User: How does a binder grip a site made mostly of loops, where lysines and an arginine sit beside tyrosines and a leucine? The target is a phosphoribosylaminoimidazole carboxylase C-terminal domain-containing protein from a Flavobacteriales bacterium, and the binder is a nanobody.

Target: MLNLLGEEGFTGAVKYEGIAEVLARKGVTIHLYGKADTKSYRKMGHVTIVSDTLEDAKDVALQIKKELKVKA

Starting nanobody: EVQLVESGGGLVQAGGSLRLSCAASGSTVSSNETGWYRQAPGKQRVVVASIYSDGEAYYSNSVKGRFTISRDNAKNTVYLQMNSLKPEDTAVYYCWLDEPSGSEYWGQGTQVTVSS

Computed backbone of the complex, before any changes:
């Protein structure tokens, strides 16, 4: 499970980047909590990853961290 | 009604330690993100440390290695252990609880003063 955290330096009405790209991946579910505003490191949701191996899940998690951003 | 009550603040010499406590009622610390913010005179309130429902913790760069956030789920209490305190740690420290719904709650604050 990957915590979806507000990007440091962004405060205000939330804007998600990379949702479509991440949802295109098999075995990935995004859970958004519906909070209207973000701030640095606020938990805004989480991502679950189901893969054949732990190593595959770690690689997907690293890629999701690059693609999925919580900004304002 | 959710209430957060901070304690443990005070005056301490540089290099010293303090432990802050935040007793919660009306909501549970184990199910929510909880944390500590601080506000120095004339500054914005900024995050110091957070602990998420899964037990993972975040620390701001200014406190990494010196401060430890923890919780006692049975007492519904969040702690901040502050070691190697510096004068720049002087601030009012606020407990914060954030429910997944987006409802935020704040304590009244507790003063920490670090003298050189």
């Amino acid at each position: 499970m990957l915590n979806l955290l507000g990007e440091e330096g962004f405060t205000g009405a939330v804007k998600y980047e990379g949702i479509a790209e991440v949802l295109a991946r098999k075995g990935v579910t995004i859970h958004l909590y519906g909070k209207a505003d973000t701030k640095s490191y606020r938990k805004m949701g989480h991502v679950t990853i189901v893969s054949d191996t732990l190593e595959d899940a770690k690689d997907v998690a690293l890629q999701i961290k690059k693609e999925l951003k919580v900004k304002a | 009604e959710v209430q957060l009550v901070e304690s443990g603040g005070g005056l301490v010499q540089a290099g010293g330690s303090l432990r802050l406590s935040c007793a919660a009622s009306g909501s549970t610390v184990s199910s929510n993100e909880t944390g500590w913010y601080r506000q120095a005179p004339g500054k914005q309130r900024v995050v110091v440390a957070s602990i998420y429902s899964d037990g993972e913790a975040y620390y701001s760069n200014s406190v990494k290695g010196r401060f430890t956030i923890s919780r006692d789920n049975a007492k519904n209490t969040v702690y901040l252990q502050m070691n190697s305190l510096k004068p720049e740690d002087t601030a009012v420290y606020y407990c914060w609880l954030d429910e997944p719904s987006g409802s935020e709650y704040w304590g009244q604050g507790t003063q920490v003063t670090v003298s050189s």

Reply: It has to cover greasy surface while giving charged groups partners to replace the water they lose. All structures and outcomes here are computed predictions, not measurements. Numbering runs sequentially along each chain, with no antibody scheme, and every mutation is in the binder.

User: What does threonine in place of Tyr52, in CDR2, do in the first round?

Reply: Tyr52 rests against target Leu5 and Lys43 and hydrogen-bonds to the backbone of target Tyr41. The mutation is predicted to improve binding and is kept. Thr52 only grazes target Asn3 and Leu5, but binder Tyr59 gains a backbone hydrogen bond to target Tyr41. A smaller side chain may let the loop settle better.

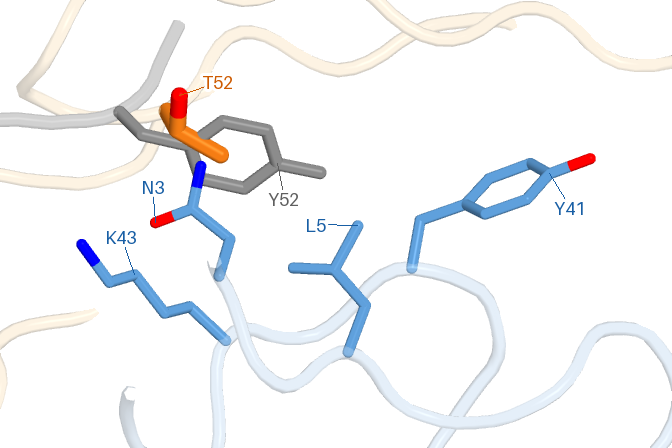
Threonine (orange) in place of Tyr52 (gray), with target Asn3, Leu5, Tyr41 and Lys43 (blue). In every panel, a dashed line is a polar contact in that particular model; the discussion ignores those that don't recur across predictions.

User: And lysine in place of Glu56?

Reply: This CDR2 glutamate hydrogen-bonds to target Asn3. Compared with the best design so far, lysine is predicted to impair binding sharply, so it is dropped. No reliable pose emerges. Losing a hydrogen-bond acceptor and adding positive charge probably both suit this basic site poorly.

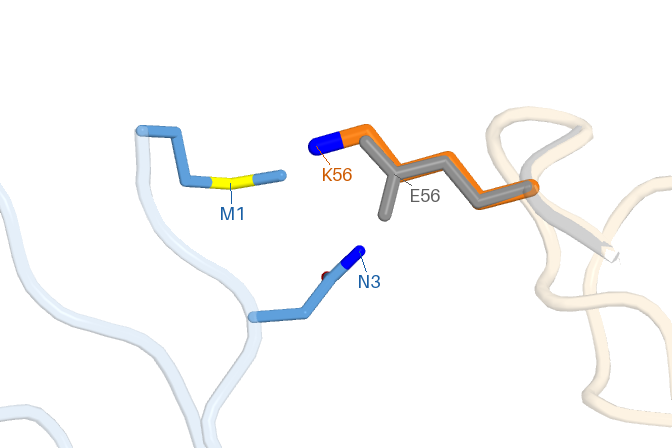
Lysine in place of Glu56, overlaid on the earlier pose, with target Met1 and Asn3.

User: What about leucine in place of Tyr58, glycine in place of Asp98 and leucine in place of Glu99?

Reply: Tyr58 lies against target Leu5 and Tyr41. In CDR3, Asp98 forms salt bridges with target Lys35 and Arg42, and Glu99 brushes that lysine. The prediction is severely impaired binding, and none is kept. The complex cannot be placed confidently. Lost salt bridges are a plausible cause, though no mutation is isolated.

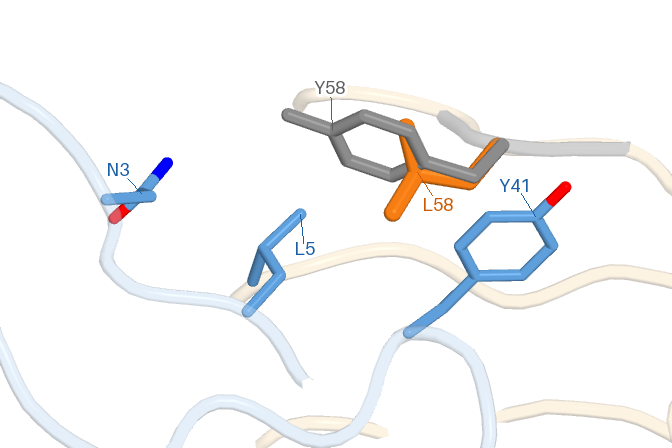
Leucine in place of Tyr58, overlaid on the earlier pose, with target Asn3, Leu5 and Tyr41.

User: Phenylalanine in place of Asp54, with isoleucine in place of Tyr58?

Reply: Asp54, in CDR2, hydrogen-bonds to target Asn3, while Tyr58 covers target Leu5 and Tyr41. This pair is predicted to impair binding greatly and is discarded. There is no dependable pose, and either the lost polar contact or altered packing could be responsible.

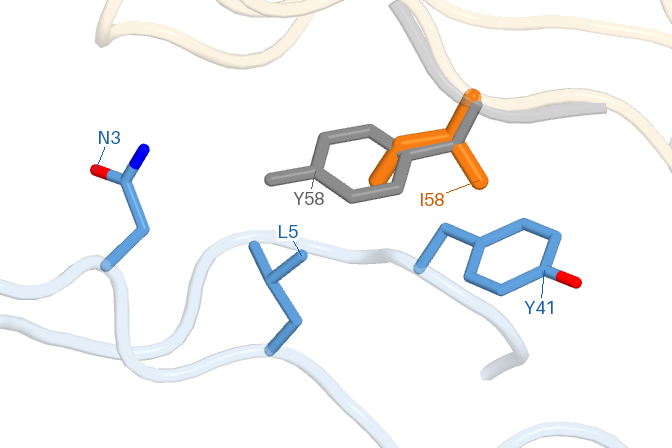
Isoleucine in place of Tyr58, overlaid on the earlier pose, with target Asn3, Leu5 and Tyr41.

User: How about leucine in place of Tyr59 and phenylalanine in place of Asp98?

Reply: Tyr59 bonds through its backbone to target Tyr41, and Asp98 pairs with target Lys35 and Arg42. Predicted binding is heavily impaired, so both originals stay. The pose is uncertain. Leucine retains the backbone groups, which makes the missing charge the likelier, though unproven, cause.

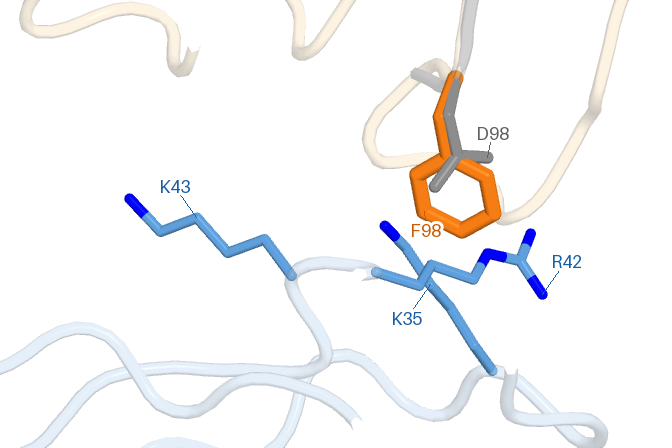
Phenylalanine in place of Asp98, overlaid on the earlier pose, with target Lys35, Arg42 and Lys43.

User: Proline in place of Asp54, alone?

Reply: That removes the aspartate bonded to target Asn3. It is predicted to impair binding strongly and is rejected. No trustworthy pose results. Proline's side chain cannot hydrogen-bond, and its ring may also distort CDR2.

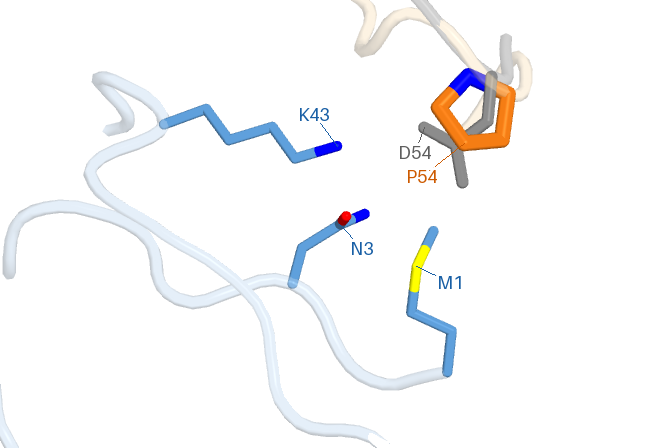
Proline in place of Asp54, with target Met1, Asn3 and Lys43.

User: What happens with glutamine in place of Glu33 and arginine in place of Tyr58?

Reply: Glu33, in CDR1, leans on target Arg42 and Lys43 and bonds to the latter's backbone; Tyr58 meets target Leu5 and Tyr41. Together the mutations are predicted to improve binding, and both carry forward. Gln33 adds a hydrogen bond to the target's Tyr41 backbone, perhaps because an amide can donate as well as accept. Arg58 preserves the packing, and binder Thr52 now engages target Asn3 and Lys43. Neither mutation can take sole credit.

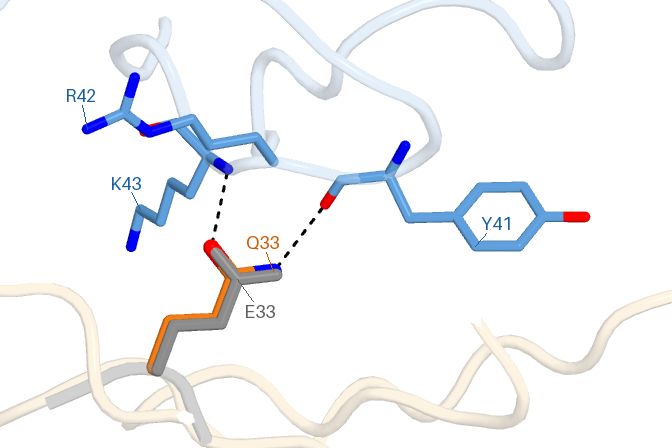
Glutamine in place of Glu33, with target Tyr41, Arg42 and Lys43.

User: Next round: leucine in place of Ser50, isoleucine in place of Ala57 and alanine in place of Ser103?

Reply: Ser50, in CDR2, just reaches target Tyr41, and the others make no lasting contact. Binding is predicted to improve, making this the best design so far. Leu50 nestles against that tyrosine, although binder Thr52 loses target Asn3 and binder Tyr59 loses its hydrogen bond. The other two still make no steady contact. Covering the aromatic ring may help, but leucine is not tested alone.

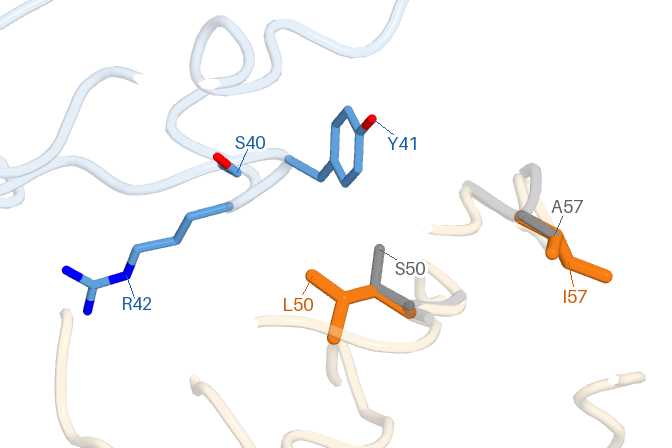
Leucine in place of Ser50 and isoleucine in place of Ala57, with target Ser40, Tyr41 and Arg42.

User: Arginine in place of Ser53, alanine in place of Gly102 and histidine in place of Glu104?

Reply: Ser53 skims target Lys43. In CDR3, the Gly102 backbone bonds to target Arg42, and Glu104 forms salt bridges with target Lys39 and Arg42. The set is predicted to impair binding greatly and is dropped. The nanobody docks differently: His104 meets target Val14 and Tyr16, Ala102 grazes target Lys15, and Arg53 has no steady partner. A poorer charge match may disfavor the original pose.

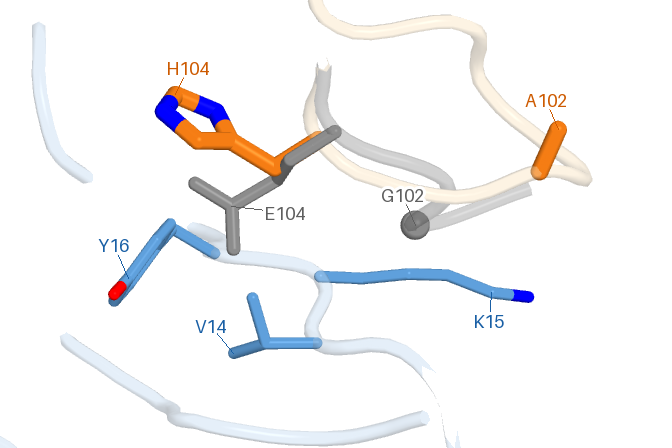
Histidine in place of Glu104 and alanine in place of Gly102, with the old binder overlaid on the new pose beside target Val14, Lys15 and Tyr16.

User: What of asparagine in place of Asp54, serine in place of Pro100 and asparagine in place of Glu104?

Reply: Asp54 now contacts target Met1 and Asn3 and pairs with target Lys43. Pro100 rests on target Tyr33, and Glu104 bridges target Lys39 and Arg42. A large impairment of binding is predicted, so none stays. No convincing pose appears, possibly because neutral amides cannot replace the salt bridges.

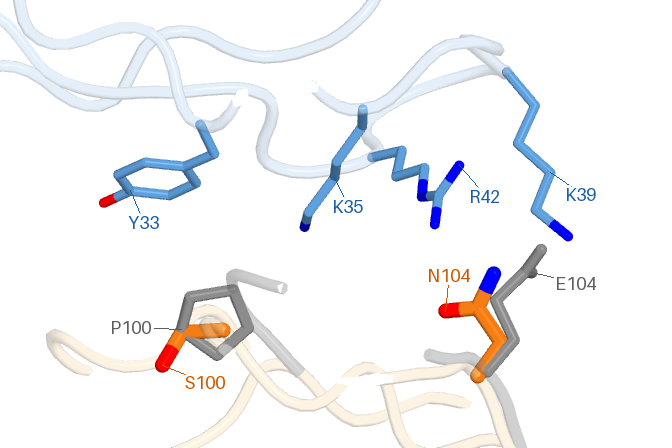
Asparagine in place of Glu104 and serine in place of Pro100, overlaid on the earlier pose, with target Tyr33, Lys35, Lys39 and Arg42.

User: And serine in place of Pro100 by itself?

Reply: This CDR3 proline sits against target Tyr33. Predicted binding is essentially unchanged, and proline stays. Serine only brushes target Tyr33 and Lys35, so that packing seems dispensable. This points to one or both lost acids as the previous round's problem.

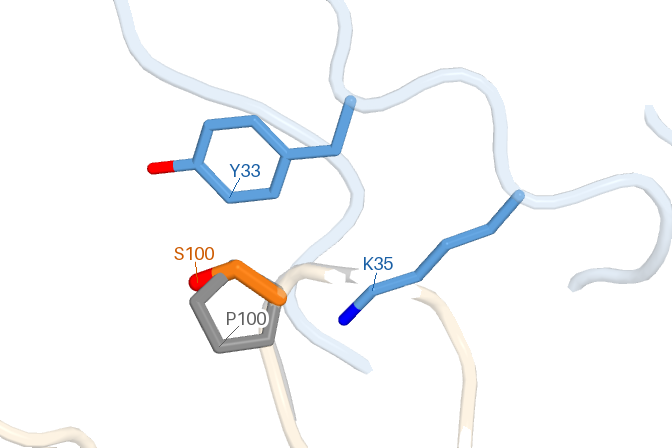
Serine in place of Pro100, with target Tyr33 and Lys35.

User: Glutamate in place of Asp54, plus tyrosine in place of Pro100?

Reply: Asp54 touches target Met1, Asn3 and Lys43, and Pro100 touches target Tyr33. The pair is predicted to impair binding and is set aside. Both new residues keep the same partners, so the contacts do not explain the result.

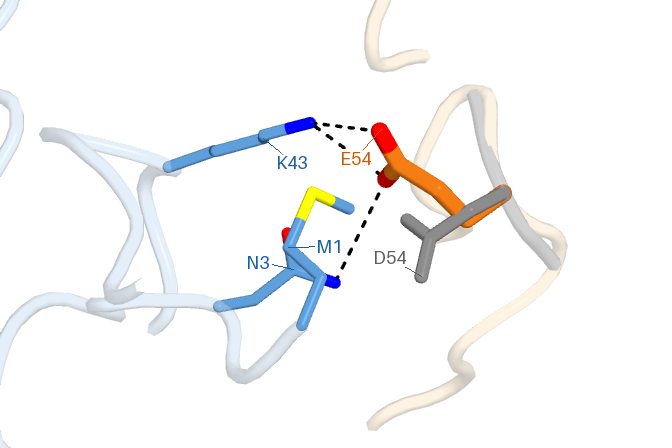
Glutamate in place of Asp54, with target Met1, Asn3 and Lys43.

User: What does aspartate in place of Ser53 do?

Reply: This CDR2 serine makes only glancing contact with target Lys43. Aspartate is predicted to improve binding and joins the best design so far. It forms a salt bridge with that lysine, which probably accounts for the gain.

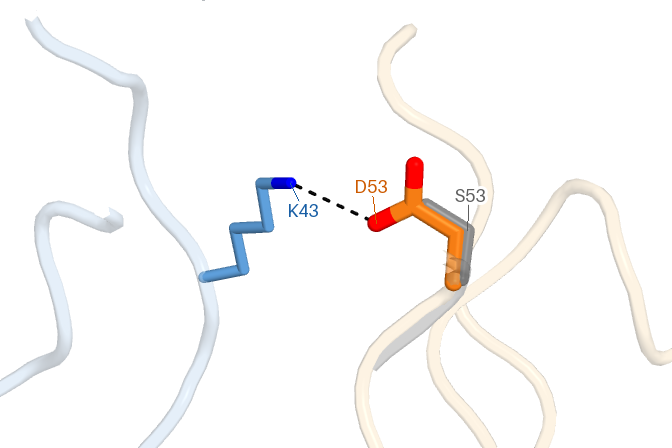
Aspartate in place of Ser53, with target Lys43.

User: And tyrosine in place of Asp53?

Reply: Asp53 holds the salt bridge to target Lys43. Tyrosine is predicted to impair binding severely, so aspartate remains. The ring scarcely meets the lysine, and binder Pro100 slips off target Tyr33. Lost charge probably matters, and added bulk may shift the fit.

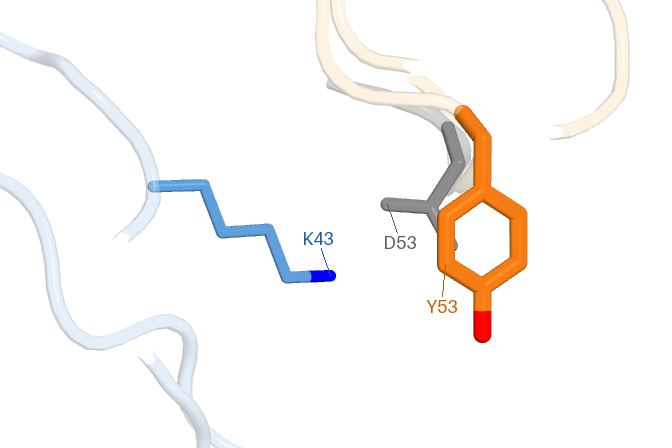
Tyrosine in place of Asp53, with target Lys43.

User: Asparagine in place of Gly102?

Reply: The glycine's backbone hydrogen-bonds to target Arg42. Binding is predicted to be impaired, and glycine is retained. Asn102 leans on target Lys35 instead, while binder Glu104 loses its packing and salt bridge with target Arg42. A side chain here may reshape CDR3.

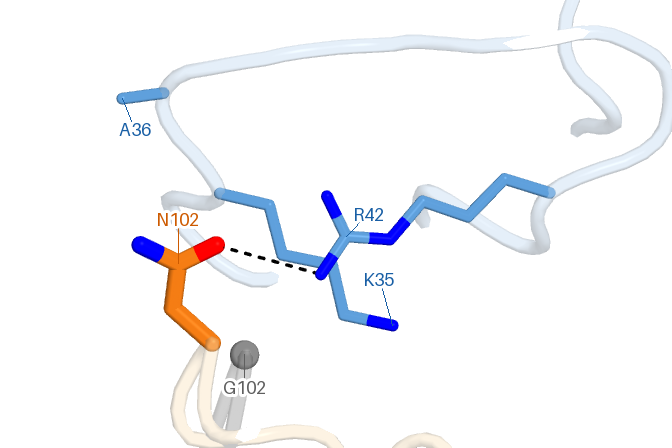
Asparagine in place of Gly102, with target Lys35, Ala36 and Arg42.

User: How about phenylalanine in place of Leu50 and serine in place of Glu99?

Reply: Leu50 covers target Tyr41, and Glu99 lightly touches target Lys35. These are predicted to impair binding substantially, and neither is kept. Phe50 still meets the tyrosine and Ser99 gains a backbone bond to the lysine, but binder Trp96 loses target Lys39 and binder Pro100 loses target Tyr33. Extra bulk or lost charge could be displacing CDR3.

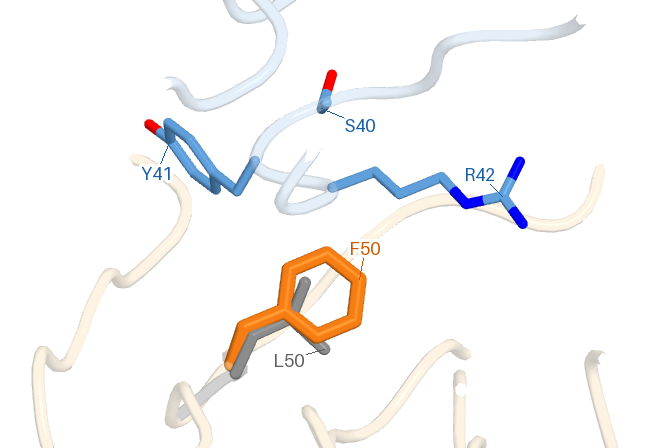
Phenylalanine in place of Leu50, with target Ser40, Tyr41 and Arg42.

User: Which design is best overall?

Reply: The one from the round introducing Asp53, which also carries Gln33, Leu50, Thr52, Ile57, Arg58 and Ala103. It is predicted to bind far better than the start, with a confidently modelled interface.

Its sequence: EVQLVESGGGLVQAGGSLRLSCAASGSTVSSNQTGWYRQAPGKQRVVVALITDDGEIRYSNSVKGRFTISRDNAKNTVYLQMNSLKPEDTAVYYCWLDEPSGAEYWGQGTQVTVSS

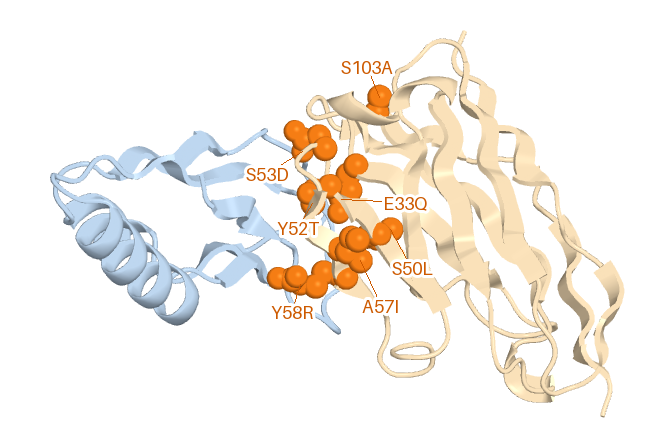
The final complex, with the target pale blue, the binder pale orange and side chains that differ from the start as orange spheres.

User: So what does this target want from a binder?

Reply: The predictions favor acids facing its basic loops: binder Asp53 and Asp54 at target Lys43, binder Asp98 at target Lys35 and Arg42, and binder Glu104 at target Lys39 and Arg42. Binder Glu56 and Gln33 supply hydrogen bonds to target Asn3 and the loop backbone, respectively.

For packing, the favored design sets binder Val47, Leu50 and Arg58 around target Tyr41, and binder Trp96 against target Lys39 and Arg42. Small residues are favored at binder positions 52 and 102, while position 100 tolerates serine. The predictions argue against removing the salt-bridging acids, and against lysine at 56, proline at 54, tyrosine at 53 or asparagine at 102.